An arginine on a target helix, met by acidic side chains from both antibody chains, is the most distinctive residue of this site. The target is the N-terminal Ras-GEF domain of Ras guanine nucleotide exchange factor Q from Dictyostelium discoideum, and the binder is an antibody Fv. All structures and effects on binding here are computed predictions, not laboratory measurements.

Target sequence: DKDEVIAGERDKIIGLFTDISKVTGTQFLEEFLFTYHYYMTSVDLLENLKGRFNNPLMDQAAQSISILEENHDKVKIEQLSTHIRLRVINVIKKWIENHGYAFATDINLYQMLVDFIDGDVMSFSQRWGQYLKKAINDSG

Starting design: VH: QITLKESGPTLVKPTQTLTLTCTVSGFSLTSYDVHWIRQPPGKALEWLGVIFSNGLRAYNAAFMSRLTITKDNSKNQVVLTMNNMDPVDTATYYCAREDPDTFSLDYWGQGTLVTVSS VL: DIQMTQSPSSLSASVGDRVTITCKASQDISKRLAWYQQKPGKAPKLLIYDASTRYTGVPDRFSGSGYGTDFTFTISSLQPEDIATYFCQQYYISEETFGQGTKLEIK

A model of the two together, with the target as the first chain:
Amino acid sequence: DKDEVIAGERDKIIGLFTDISKVTGTQFLEEFLFTYHYYMTSVDLLENLKGRFNNPLMDQAAQSISILEENHDKVKIEQLSTHIRLRVINVIKKWIENHGYAFATDINLYQMLVDFIDGDVMSFSQRWGQYLKKAINDSG
Amino acid sequence: QITLKESGPTLVKPTQTLTLTCTVSGFSLTSYDVHWIRQPPGKALEWLGVIFSNGLRAYNAAFMSRLTITKDNSKNQVVLTMNNMDPVDTATYYCAREDPDTFSLDYWGQGTLVTVSS
Amino acid sequence: DIQMTQSPSSLSASVGDRVTITCKASQDISKRLAWYQQKPGKAPKLLIYDASTRYTGVPDRFSGSGYGTDFTFTISSLQPEDIATYFCQQYYISEETFGQGTKLEIK
């Protein structure tokens, strides 16, 4: 049951933490960050988070998005996209601050993270880009 | 000198839309995030939302359906719009600047009391 | 959705007393906590950020400490002008939240 969900549903697990409509408790996120290596590599996790950040509405039903666009509710689309990106940032923040051993021992992963922060995150929010850069430096 | 000042109506009837303007001076809205916070009389501060320096927005989930924050960088104005006002929305409304280096709200406006009643 | 709980909700103390106010976060917020002073009829004023760093111009009698979920604000020697309500605030996530406030009175 738990093992079946874990083995087959990696992309859905990332969706649970980043979807505005699904609230996962803080303890579940912490448990996942302790145990994700049973399901995926650290590079896989980072690439999935980057993918979600760059296409935040990917897991929304196409019909729901089309209805919002037809109703000219572009503000709600922007708000949903922004909140999903902020949730991805929260996962990365917890990973760096509380589970950051992988970044200390894998220079390729570390460089991938720095590149993502300096590029995509900083372009989205200067505040959160600067926060994550400080978090990396503080954990060193 | 850095200042923020809220302006708009002080009395609104139930169901009406509130529009408040925060006029800033001494800093650029293209470089700083601006927050809206309210405080019902005798109660805790309640965060409403933020408009980022690049124009993106994040809102308190409880207000997301009726809240809009916009800005005009050239006029140094940040605008709060809140639909379907109710007497429980009576509060002092503040705008505040976030320092991008410390992430704290280092400058606040004086606030404007908005009363919602018939 | 990070809830901030302050304790106590009010207190009275004498000039010269040491005053301690606590703030507890519902989840780990690292050091990302600020303390504000709000005098009656006025806007909040930033005193402490990052749990323990005094904002520019804030007197030495104000200090803060803490990390994670448990934070403390201290006034080392209470002065008459310190009558105010004091608020903690987390900025660990963009949906920021404030404590309910602690009203400080002088007796």

Binder residues carry H: for the heavy chain or L: for the light chain, and target residues have no prefix. Numbering is sequential along each chain. The parent sequence is the best design so far.

## Round 1

H:F103, in CDR-H3, rests against R127, Q130, Y131 and K134. Is the H:F103->Y variant predicted to be a poorer binder than the parent sequence?

Yes, a far poorer one. It has no reliable pose, so contacts cannot show why, though the added hydroxyl may fit badly among these residues.

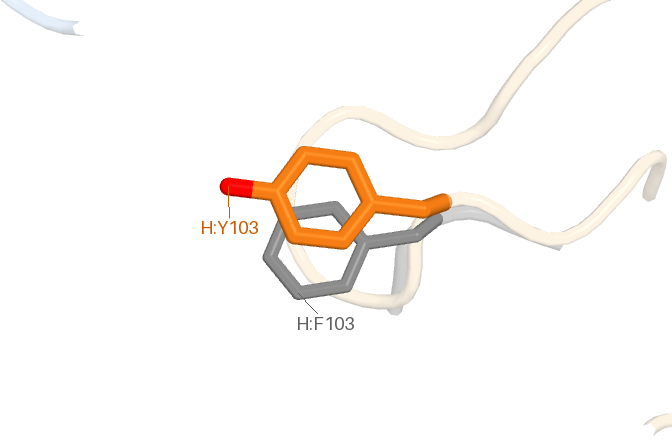
H:F103->Y, with the old binder laid onto the new pose, the old side chain gray and the new one orange; target residues, blue in close-ups, are too distant to be drawn. The close-ups each come from a single predicted structure, whose polar contacts are dashed; a bond that most other predictions lack is treated as absent in the text.

## Round 2

L:Y92, in CDR-L3, lies against K93 and Y131, hydrogen-bonds to E97 and makes a backbone hydrogen bond to K93. How does L:Y92->V alter recognition of the target?

Predicted recognition worsens greatly, and the binder's placement becomes uncertain. Valine probably lacks the reach and polarity to replace tyrosine.

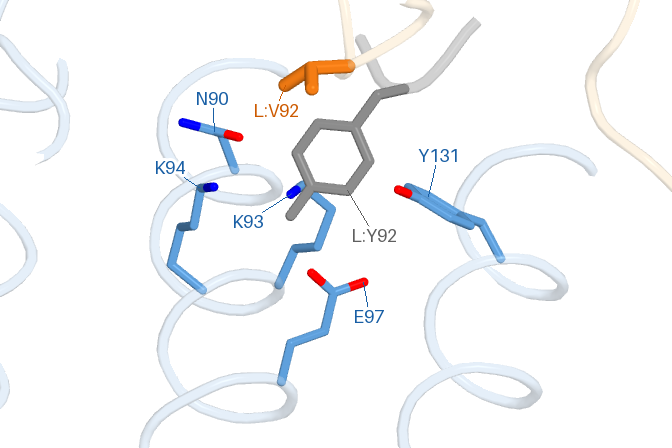
L:Y92->V beside N90, K93, K94, E97 and Y131.

## Round 3

L:D28, in CDR-L1, hydrogen-bonds to N98, while L:I93, in CDR-L3, only grazes N90, K93 and W128. How do L:D28->L and L:I93->M affect the thermodynamic favourability of binding?

It is predicted to fall sharply, with no dependable pose. Losing aspartate's polar contact may matter, but neither substitution is tested alone.

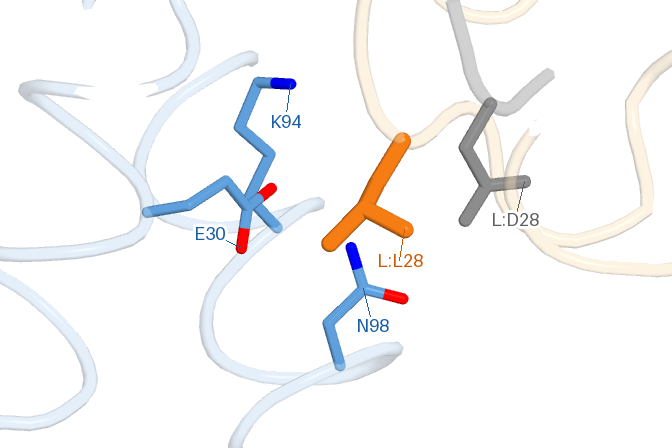
L:D28->L near E30, K94 and N98.

## Round 4

L:R32, in CDR-L1, leans on Y131. Is the L:R32->V variant a poorer binder than the parent sequence?

Yes, it is predicted to be much poorer. No trustworthy complex emerges, though a short, branched valine might struggle to reach Y131.

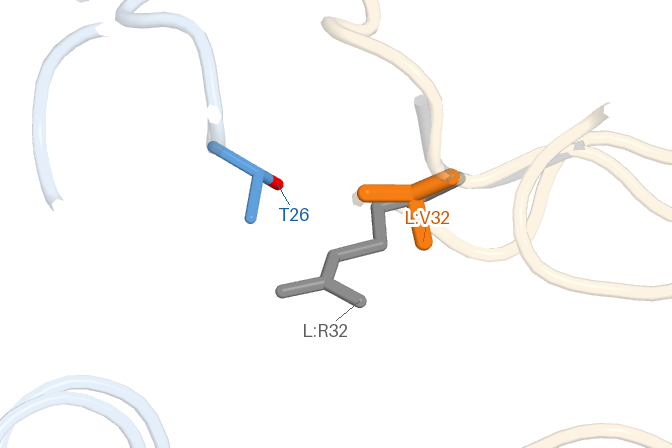
L:R32->V with T26, the old binder laid onto the new pose.

## Round 5

H:P100, in CDR-H3, brushes Q130. L:S94, in CDR-L3, touches L86 and W128 and hydrogen-bonds to the latter. How do H:P100->Y and L:S94->F alter recognition?

Modelled recognition is essentially unchanged, so the parent sequence stays. H:Y100 meets Q126 and Q130, and L:F94 covers H83, L86 and W128 without the hydrogen bond. Elsewhere, gains include a salt bridge from L:D28 to K94, but H:F103 stops resting on R127. Gains and losses may cancel.

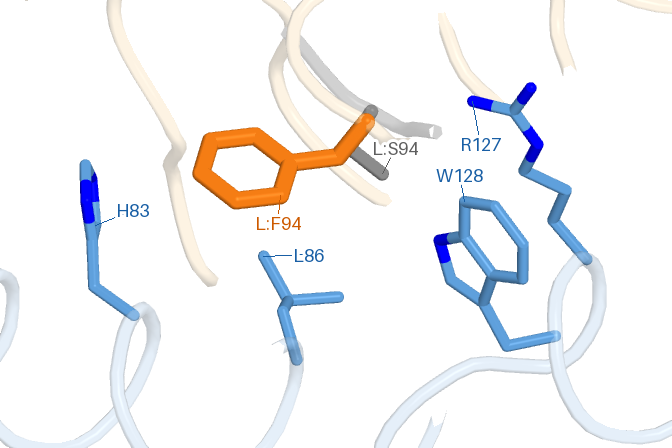
L:S94->F among H83, L86, R127 and W128.

## Round 6

H:R57, in CDR-H2, forms a salt bridge with E78, and H:F103 sits against R127, Q130, Y131 and K134. How do H:R57->L and H:F103->L affect the favourability of binding?

The computed favourability drops steeply, leaving the pose unresolved. The lost charge, the lost ring or both could be responsible.

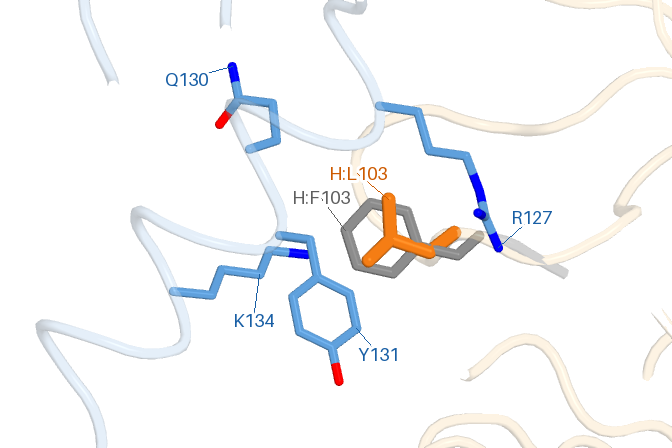
H:F103->L with R127, Q130, Y131 and K134.

## Round 7

L:R32 still lies against Y131. Is the L:R32->L variant a poorer binder than the parent sequence?

Yes, the prediction is far poorer. Without a credible pose, contacts do not explain why leucine fares badly in this parent sequence.

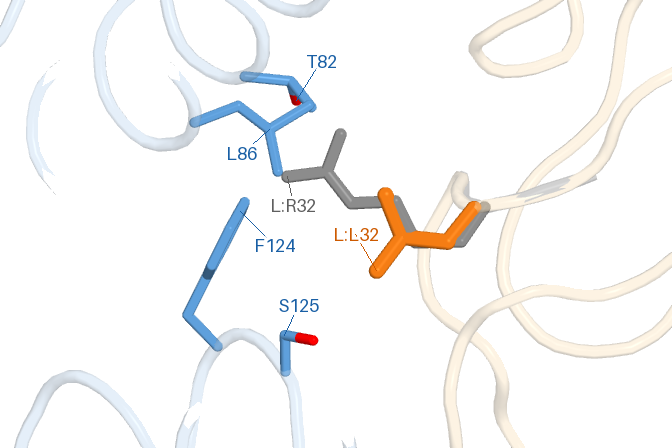
L:R32->L with T82, L86, F124 and S125, the old binder laid onto the new pose.

## Round 8

L:R32 and L:Y92 both touch Y131, and L:Y92 also engages K93 and E97. How do L:R32->K and L:Y92->D alter recognition?

It worsens severely in the prediction, and no clear pose remains. Aspartate removes the ring and might repel E97, although lysine's share of the effect is unknown.

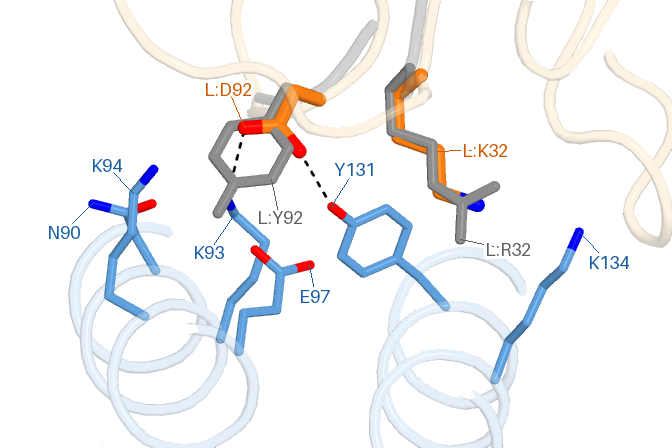
L:Y92->D and L:R32->K with N90, K93, K94, E97, Y131 and K134.

## Round 9

H:E98, in CDR-H3, presses against R127 and forms a salt bridge with it. L:I93 skims N90, K93 and W128. How do H:E98->D and L:I93->M affect the favourability of binding?

Predicted favourability goes up, and both substitutions enter the parent sequence. H:D98 keeps the salt bridge, and L:M93 settles against N90. Backbone hydrogen bonds form from H:Y59 to Q79 and from H:F103 to R127, while L:Y92 loses contact with Y131 and L:S94 its hydrogen bond to W128.

A shorter acid and a flexible methionine may seat the loops better, but neither earns the credit alone. L:I93->M, also present in round 3, is evidently acceptable in this pairing.

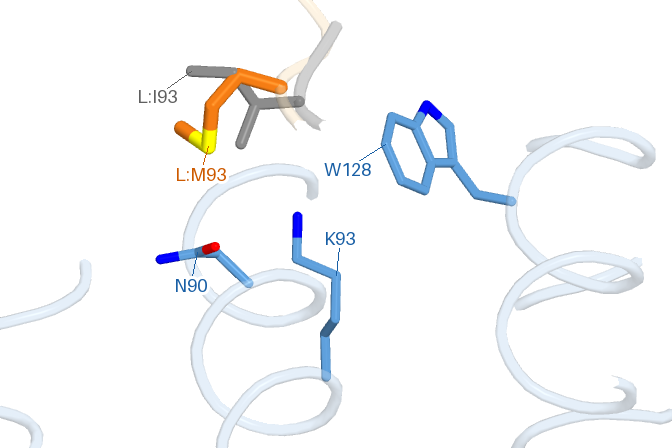
L:I93->M beside N90, K93 and W128.

## Round 10

H:D101, in CDR-H3, has no lasting target contact in the new parent sequence. Is the H:D101->S variant a poorer binder?

Probably so, by prediction, and it is not kept. Serine finds no stable partner either. Hydrogen bonds appear from L:S30 to E97 and L:Y67 to N98, but vanish from H:Y59 to Q79 and L:Y92 to K94. Any effect seems indirect, perhaps through loop shape.

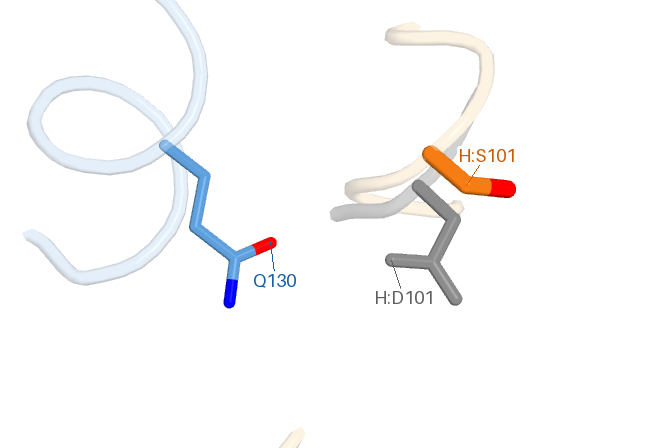
H:D101->S near Q130.

## Round 11

In CDR-H2, H:F52 lies against F124 and S125, while H:R57 pairs with E78 and makes a backbone hydrogen bond to Q79. How do H:F52->E and H:R57->K alter recognition?

Predicted recognition improves greatly, and both are carried forward. H:E52 still touches S125 and now hydrogen-bonds to it and to the Q126 backbone. H:K57 retains the Q79 bond but not the salt bridge. H:L56 trades E78 for S125, and H:F103 loses contact with K134.

A carboxylate plausibly suits the hydroxyl and backbone amide of this target loop better than a phenyl ring does, although the two substitutions are not separated.

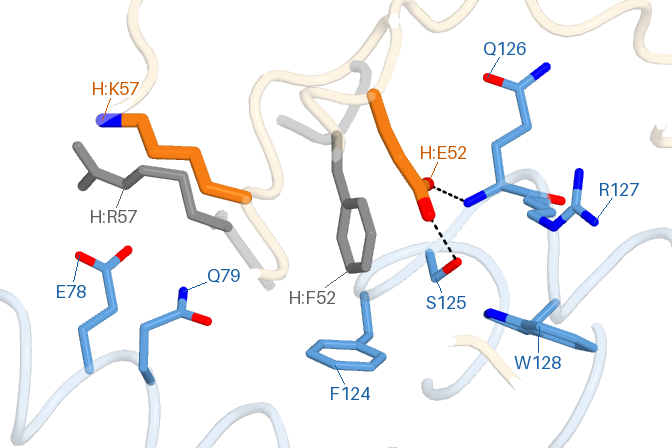
H:F52->E and H:R57->K with E78, Q79 and F124 through W128.

## Round 12

L:S94 now touches L86 and W128 without a hydrogen bond. How does L:S94->Y affect the favourability of binding?

The computed favourability rises, and the substitution is kept. L:Y94 contacts R127 as well as L86 and W128, and the L:Y91 backbone hydrogen-bonds to R127. The ring likely fills this largely hydrophobic patch more fully. Phenylalanine brings no net gain in round 5, but there it has a companion substitution and a different parent sequence.

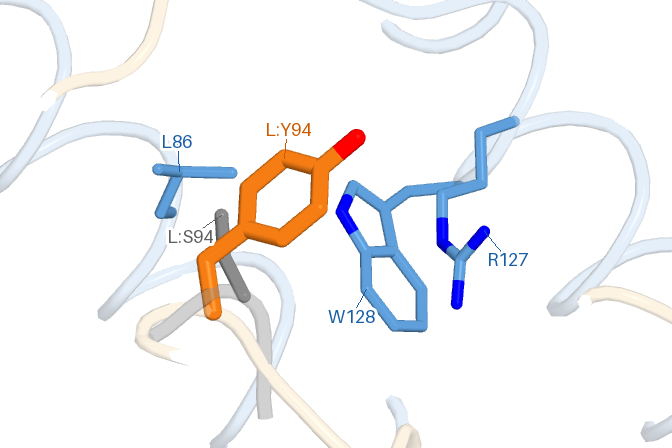
L:S94->Y among L86, R127 and W128.

## Round 13

H:S53, in CDR-H2, hydrogen-bonds to Q126, and L:R32 both touches and hydrogen-bonds to Y131. Is the variant with H:S53->Y and L:R32->W a poorer binder than the parent sequence?

Yes, it is predicted to be poorer, and is set aside. H:Y53 keeps the Q126 bond and adds packing, while L:W32 holds Y131 and also reaches E97 and K134. However, H:E52 loses its packing against S125 and its bond to the Q126 backbone, and L:K31 comes near the like-charged K134. The added bulk may disturb better contacts than it creates.

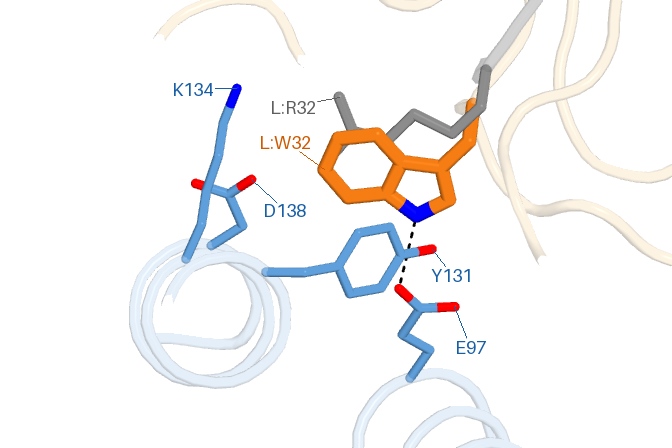
L:R32->W with E97, Y131, K134 and D138.

## Round 14

L:R32 retains its packing and hydrogen bond with Y131. How does L:R32->L alter recognition in this parent sequence?

Predicted recognition is about the same, so arginine stays. Leucine touches Y131 without the hydrogen bond. L:Y92 gains packing against E97, while losses include the bond from H:S53 to Q126. The contrast with round 7 suggests that the intervening substitutions make the interface less dependent on this arginine.

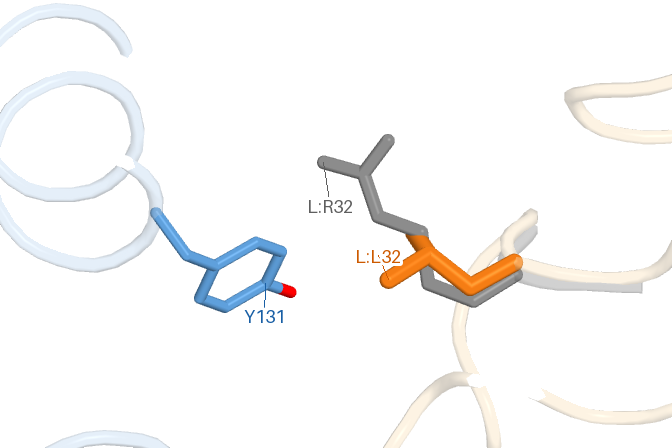
L:R32->L beside Y131.

## What the target wants

The best design comes from round 12 and is predicted to bind far better than the start. It carries H:F52->E, H:R57->K, H:E98->D, L:I93->M and L:S94->Y.

Final design: VH: QITLKESGPTLVKPTQTLTLTCTVSGFSLTSYDVHWIRQPPGKALEWLGVIESNGLKAYNAAFMSRLTITKDNSKNQVVLTMNNMDPVDTATYYCARDDPDTFSLDYWGQGTLVTVSS VL: DIQMTQSPSSLSASVGDRVTITCKASQDISKRLAWYQQKPGKAPKLLIYDASTRYTGVPDRFSGSGYGTDFTFTISSLQPEDIATYFCQQYYMYEETFGQGTKLEIK

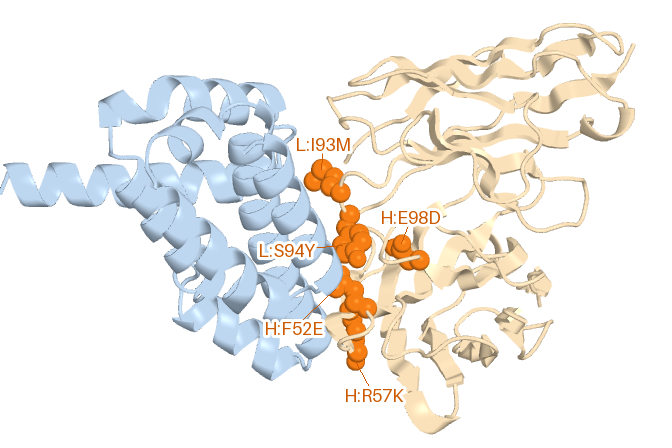
The whole final complex, with the target pale blue, the binder pale orange and side chains that differ from the start as orange spheres.

The predictions favour surrounding R127 with acids, H:D98 and L:E96, and with aromatic rings: H:F103 toward Y131, and L:Y94 toward L86 and W128. Around S125 and Q126 they favour hydrogen-bonding side chains, notably H:E52, introduced together with H:K57. They also favour tyrosine at L:92, spanning K93 and E97, and accept a flexible methionine at L:93 against N90.

They argue against tyrosine at H:103, small residues at L:92, large rings at H:53 and L:32 together, and probably serine at H:101. Arginine is the safest choice at L:32, where tolerance of leucine depends on the rest of the interface. Added contacts are best judged alongside those they displace.